Side-chain substitutions in a nanobody against the bet-1 bromodomain

Our target is the bromodomain of Caenorhabditis elegans bet-1: RHTNKLDYIMTTVLKEAGKHKHVWPFQKPVDAVALCIPLYHERVARPMDLKTIENRLKSTYYTCAQECIDDIETVFQNCYTFNGKEDDVTIMAQNVHEVIKKSLEQA

Our binder is a nanobody, which starts as: QLQLVESGGGLVQAGGSMRLSCAASRNFYLSSMGWHRQAPGKQRELVAKIFDGIITYADSVKGRFTISRDNTKNTVYLQMNSLKVEDTAVYYCAARIIYYRPKYWGQGTQVTVSS

This is the structural model for those sequences.
Amino acid sequence: RHTNKLDYIMTTVLKEAGKHKHVWPFQKPVDAVALCIPLYHERVARPMDLKTIENRLKSTYYTCAQECIDDIETVFQNCYTFNGKEDDVTIMAQNVHEVIKKSLEQA
Amino acid sequence: QLQLVESGGGLVQAGGSMRLSCAASRNFYLSSMGWHRQAPGKQRELVAKIFDGIITYADSVKGRFTISRDNTKNTVYLQMNSLKVEDTAVYYCAARIIYYRPKYWGQGTQVTVSS
């Protein structure tokens, strides 16, 4: 399903977030084996990443914009759940999350 | 595992300059990189850290040392100017990978500043 808001998320929100220097940890699924973090999938029940969201947008998976926004929120909440408040990746997530929130407010 | 390969170091006169380099063996999930040093009989101390444009220096080196990073080479540099005898130490490269809390350390390189 296509809506003006889903199109805006794909063409503007995610595109602008993709330019951020801190976005790269969130542009693909967390690879718990490669990172040597075997507890990741025990502590994070619903993994999500921005590439998966982009693919869902391209395949018209979402029935409304809120479903996509919930997936986006999950990307960052997973990071906050698994990592400490002062960890490098948490700071990166906060910065990208803020950019995305700001872009979504402008829709 | 991440490996850090340090280069540079050696003997230099006070007032001189030296550049240290540290290359990470993998481009993969690197977040912060930096330099620590340990003088004889002293604890290891932070010299400089760079986290994706955010830079921290020890007060004792501000204005004299510059850290920079080349992400395309996974390499961090420490340019040391106006060197003092007090800068004599073993300098250690340090790095972190996102999601993984322990730091990775290089083997260290000796910097000796003679008067």

Let's look at the site, numbering sequentially along each chain rather than by an antibody scheme. From the binder's CDR3 loop, I98 and Y99 rest against a largely nonpolar surface, while R101 pairs with the target's D87. Next door, the target's D88 meets S31 and S32 of CDR1 and F51 of CDR2.

Every structure and effect here is computed by comparing predicted interfaces; nothing is measured. Each round makes one substitution in the binder and compares it with the running best.

1. Following R101->H, this binder is predicted to bind more strongly. The arginine forms a salt bridge with target D87; the histidine instead lies against target F82 and hydrogen-bonds to N83. Meanwhile, the binder's R96 picks up D87, so we plausibly gain contacts without sacrificing the charge pair. We carry H101 forward.

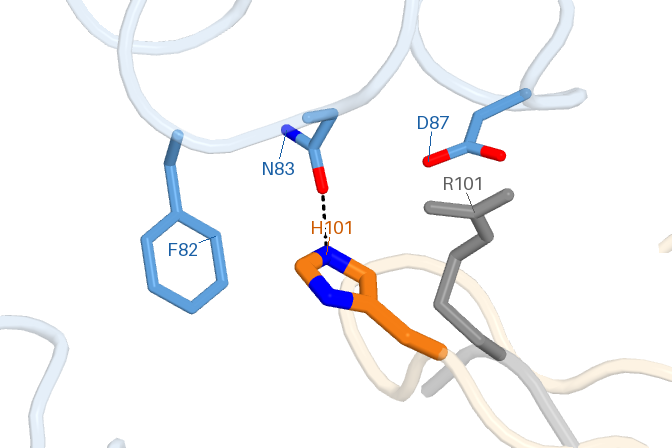
R101->H, with the old side chain in gray, the new one in orange, and target residues F82, N83 and D87 in blue. The close-ups each come from a single predicted structure, whose polar contacts are dashed; some don't hold up in repeat predictions, and the text doesn't count them.

2. Should S32->R be made, recognition of the target is expected to deteriorate. Serine hydrogen-bonds to target D88 through both backbone and side chain. Arginine offers a salt bridge instead, but binder F51 loses target I91, and binder H101 trades target F82 and N83 for D87. The longer side chain may unsettle the wider interface, and S32 stays.

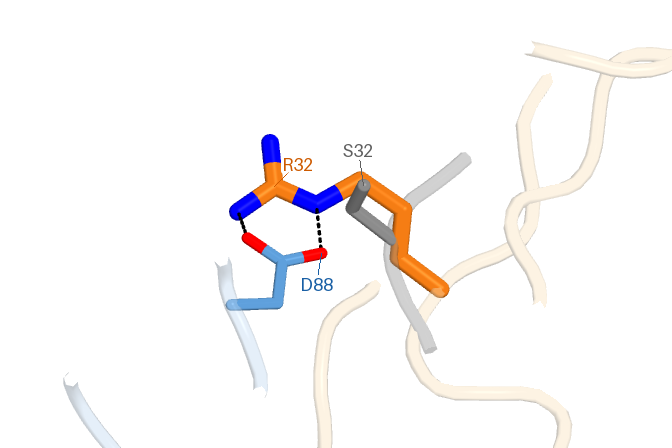
S32->R beside the target's D88.

3. Applied to this binder, Y99->L is predicted to be highly detrimental. The tyrosine touches the target's V30, L35, I37, F82, N83 and V89. The leucine variant cannot be placed reliably, so we can only infer that being hydrophobic is insufficient without the ring's reach and shape.

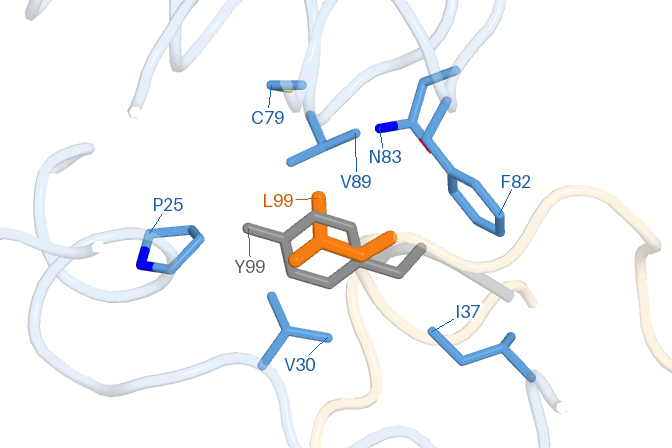
Y99->L among target residues including V30, I37, F82 and N83.

4. In silico, the S31->H variant's affinity declines sharply relative to the running best. Serine sits against target D88 and hydrogen-bonds to it. With histidine, no dependable bound arrangement emerges, perhaps because a ring cannot fit where the small hydroxyl does.

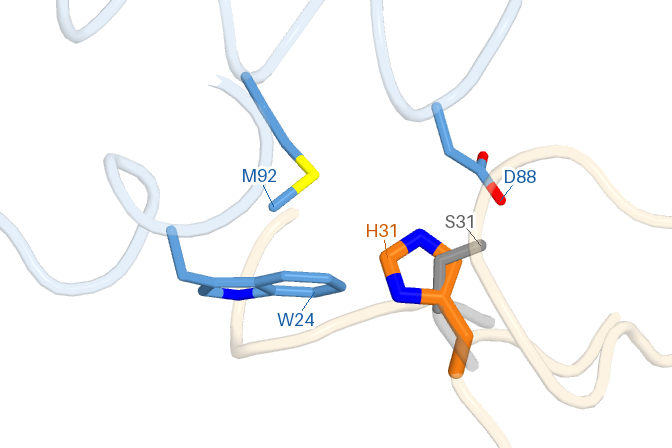
S31->H with the target's W24, D88 and M92.

5. A quick look at K49->Y: it seems to hurt predicted binding badly. This CDR2 lysine only grazes target D88, yet the tyrosine variant has no trustworthy placement. That light contact hardly explains the loss, though removing a positive charge near an aspartate may contribute.

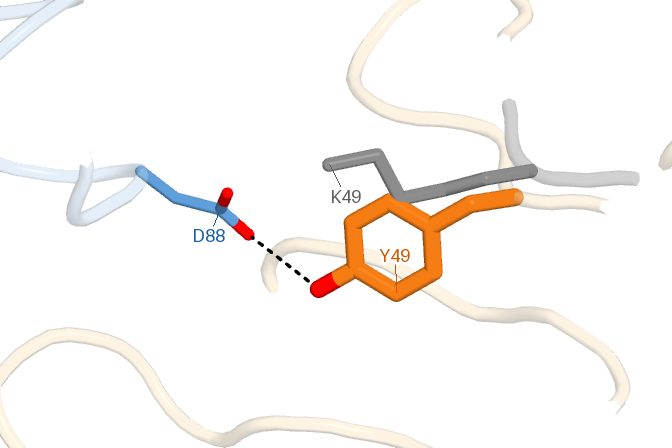
K49->Y near the target's D88.

6. Following I98->F, the modelled binder binds far more weakly. Isoleucine nestles against the target's W24, P25 and V89, whereas the phenylalanine complex is too uncertain to read. Both side chains are nonpolar, so size and shape are the likely trouble.

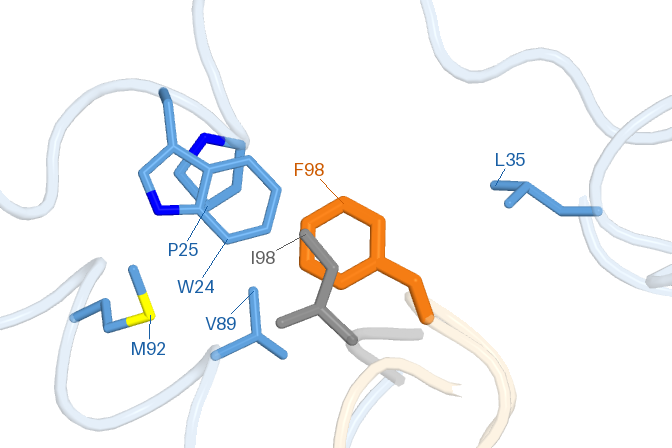
I98->F among target residues including W24, P25 and V89.

7. Should we make S31->K, predicted recognition deteriorates severely. Lysine could in principle replace serine's hydrogen bond to target D88 with a salt bridge, but no convincing complex appears. Complementary charge apparently cannot make up for the added length.

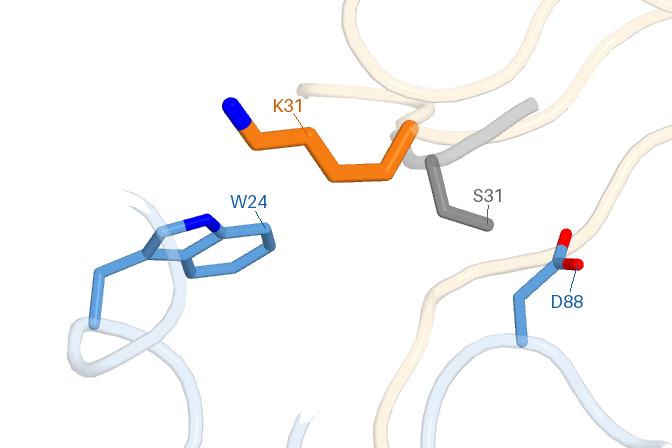
S31->K with the target's W24 and D88.

8. S31->N is predicted to be very detrimental to binding. Asparagine can donate a hydrogen bond, as serine does to target D88, and is only modestly larger. Even so, the variant finds no reliable fit, suggesting very little spare room here.

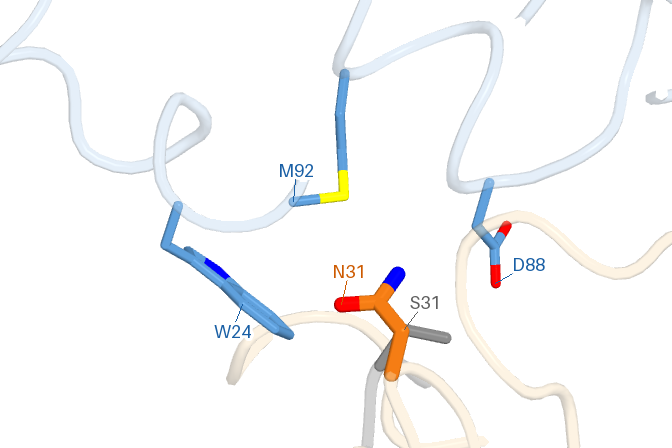
S31->N alongside the target's W24, D88 and M92.

9. In silico, the F28->D variant's affinity improves over the running best. This CDR1 phenylalanine leans on target A34. The aspartate makes no lasting contact, and the neighbouring binder residue Y29 takes over A34. The loop may settle more comfortably without the ring, although the contacts do not establish that. D28 joins H101 in the running best.

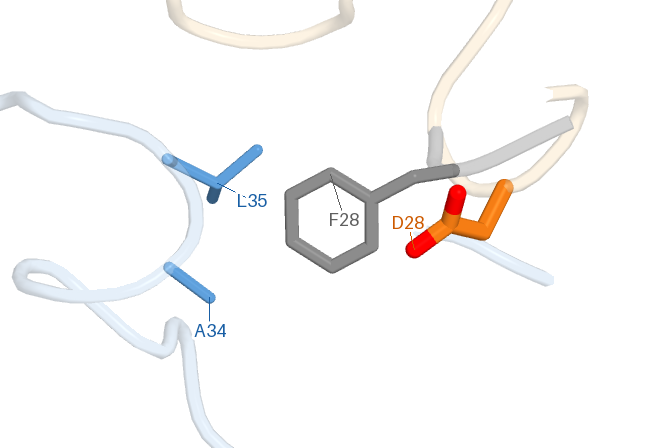
F28->D near the target's A34 and L35.

10. A quick look at S31->R: it seems to hurt computed binding greatly. We exchange serine's close hydrogen bond to target D88 for a long, charged side chain, and the binder's position becomes uncertain. As with lysine, crowding is a reasonable guess.

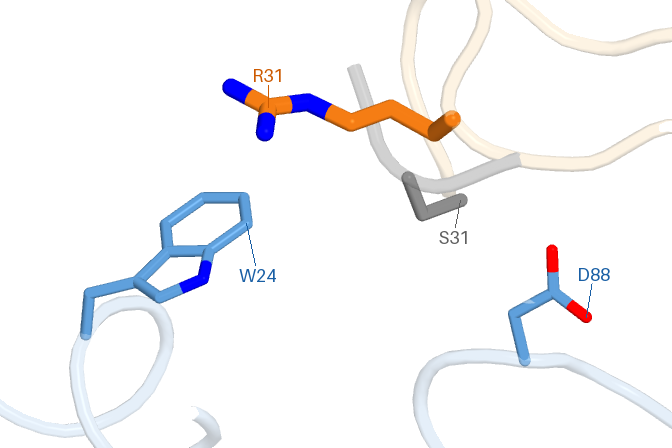
S31->R beside the target's W24 and D88.

11. Following H101->F, the binder is expected to bind much more weakly. Histidine rests on target F82 and hydrogen-bonds to its backbone and to N83. Phenylalanine keeps a flat ring but lacks the nitrogens for such bonds, and it yields no credible complex. Polarity probably matters here, and we keep H101.

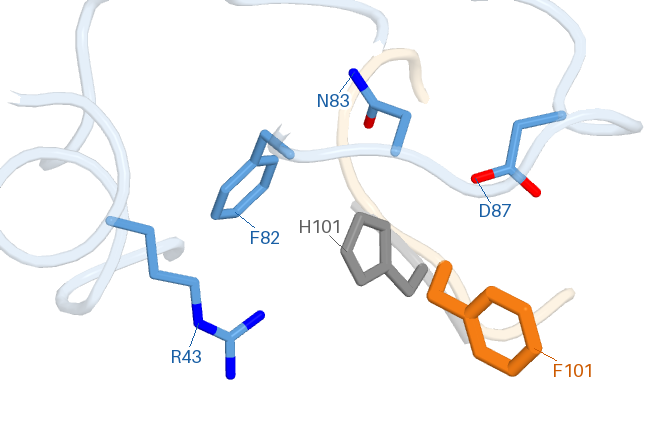
H101->F with the target's R43, F82, N83 and D87.

12. Should K103->N be made, recognition is predicted to improve. Neither residue at this CDR3 position holds a steady contact with the target, and elsewhere binder D52 merely stops packing against target H22. The contacts don't explain this gain. We carry N103 forward with D28 and H101.

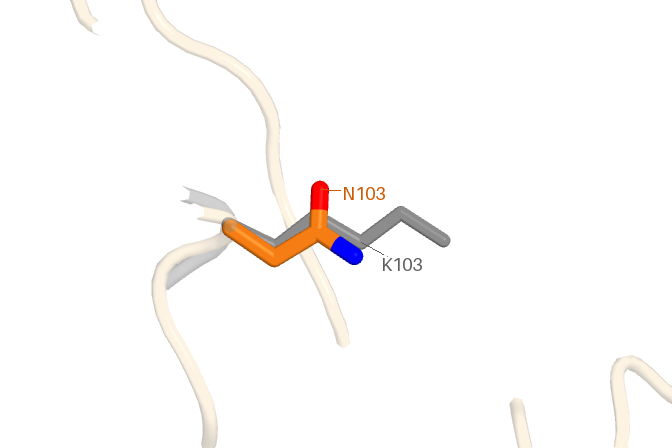
K103->N, with no target residue close enough to draw.

13. Applied to this binder, G53->D is predicted to be roughly neutral. Glycine has no stable partner, while the new CDR2 aspartate forms a salt bridge with target K21. However, binder D52 gives up its own bridge and packing there. One charge pair seems simply to replace another, so G53 stays.

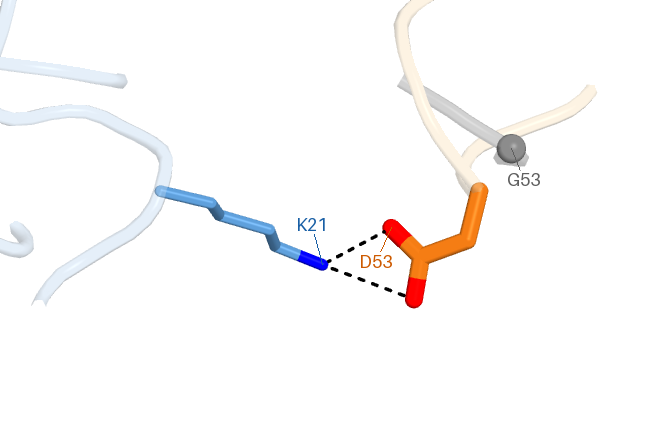
G53->D beside the target's K21.

14. In silico, the S31->G variant's affinity declines relative to the running best. Without serine's hydroxyl, this position only brushes target D88. Binder K49 also loses the salt bridge it has by now formed with D88, and binder F51 leaves target I91. Glycine costs less than the larger replacements, suggesting that both smallness and the hydrogen bond count.

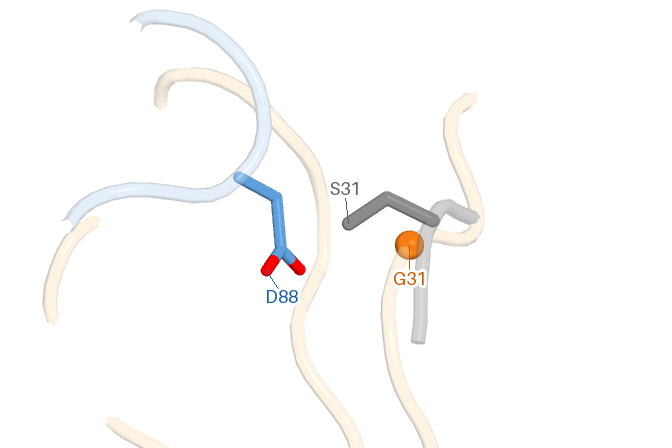
S31->G next to the target's D88.

15. A quick look at R26->Y: in the prediction, it seems binding-neutral. This CDR1 arginine skims target A34, and the tyrosine makes no persistent contact. There appears to be little at stake at this edge of the site, and we keep R26.

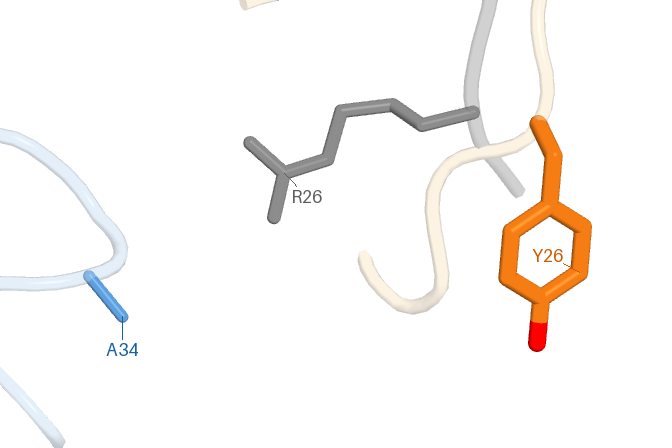
R26->Y near the target's A34.

16. Following Y99->S, predicted binding is far weaker. Serine retains a hydroxyl but drops the ring that reaches target residues such as V30, I37 and F82, and we get no dependable structure. Taken with leucine, this suggests that the site needs a large aromatic surface.

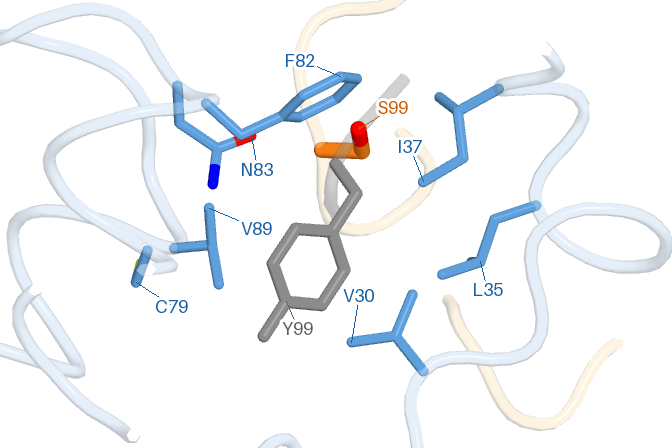
Y99->S among target residues including V30, L35, I37 and F82.

17. Should we make I98->W, recognition is expected to deteriorate steeply. Isoleucine's fit against the target's W24, P25 and V89 gives way to a complex that cannot be modelled with confidence. Like phenylalanine, tryptophan is probably too bulky for this spot.

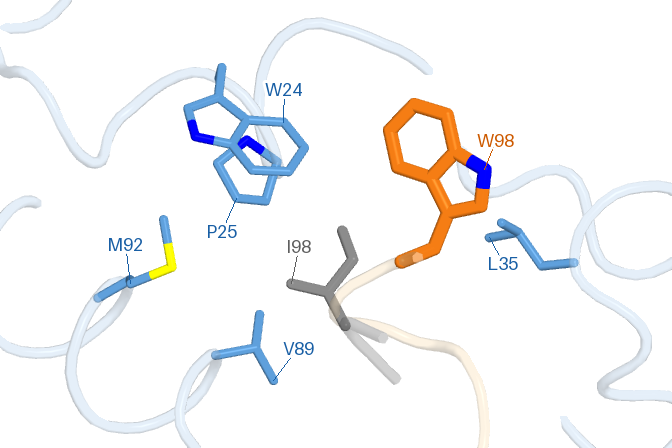
I98->W with target residues including W24, P25 and V89.

18. Applied to this binder, Y100->R is predicted to be strongly detrimental. This CDR3 tyrosine lies against target C36; arginine instead hydrogen-bonds to the backbone of target L35. Binder D52 regains its packing on target H22, but binder H101 loses its hold on target F82 and N83. That disruption next door likely outweighs the new bond, so Y100 stays.

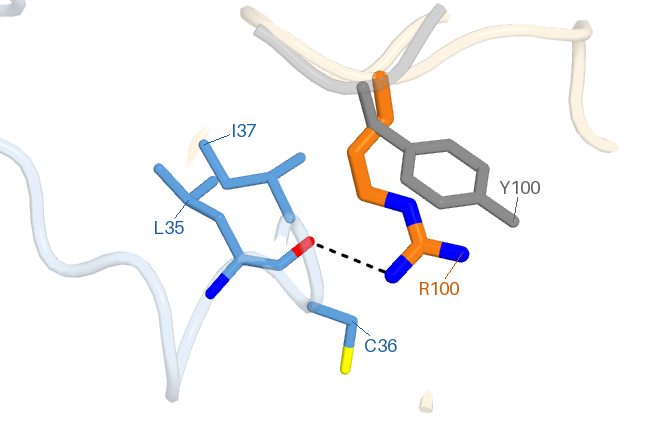
Y100->R beside the target's L35, C36 and I37.

Our best design overall carries F28->D/R101->H/K103->N: QLQLVESGGGLVQAGGSMRLSCAASRNDYLSSMGWHRQAPGKQRELVAKIFDGIITYADSVKGRFTISRDNTKNTVYLQMNSLKVEDTAVYYCAARIIYYHPNYWGQGTQVTVSS

Its predicted binding is far better than that of the start, and its modelled interface is moderately confident.

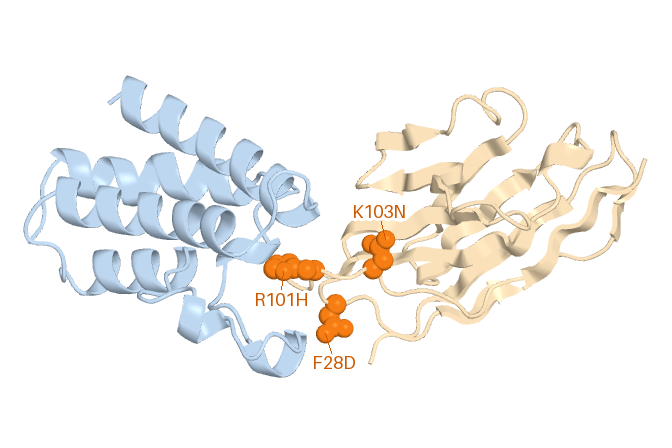
The whole final complex, with the target in pale blue, the binder in pale orange, and side chains that differ from the start as orange spheres.

So what does this target want from a binder? In CDR3, the predictions favor a compact, branched I98 against the target's W24, P25 and V89, and a large aromatic Y99 across the adjoining nonpolar surface. Beside them, they favor Y100 on target C36 and a hydrogen-bonding ring, H101, at target F82 and N83.

At the acidic patch, they favor small hydroxyls, the binder's S31 and S32, on target D88, with binder K49 and R96 supplying positive charge to target D88 and D87 respectively. Binder F51 covers target I91 and M92, binder D52 meets target K21 and H22, and binder Y29 rests on target A34 and L35. The binder's D28 and N103 are preferred without making steady contacts themselves.

The predictions argue against enlarging the binder's 31, 32 or 98, removing the rings at 99 or 100, or putting tyrosine at 49 or a nonpolar ring at 101. They also give no reward here for a new salt bridge that comes at the cost of neighbouring contacts.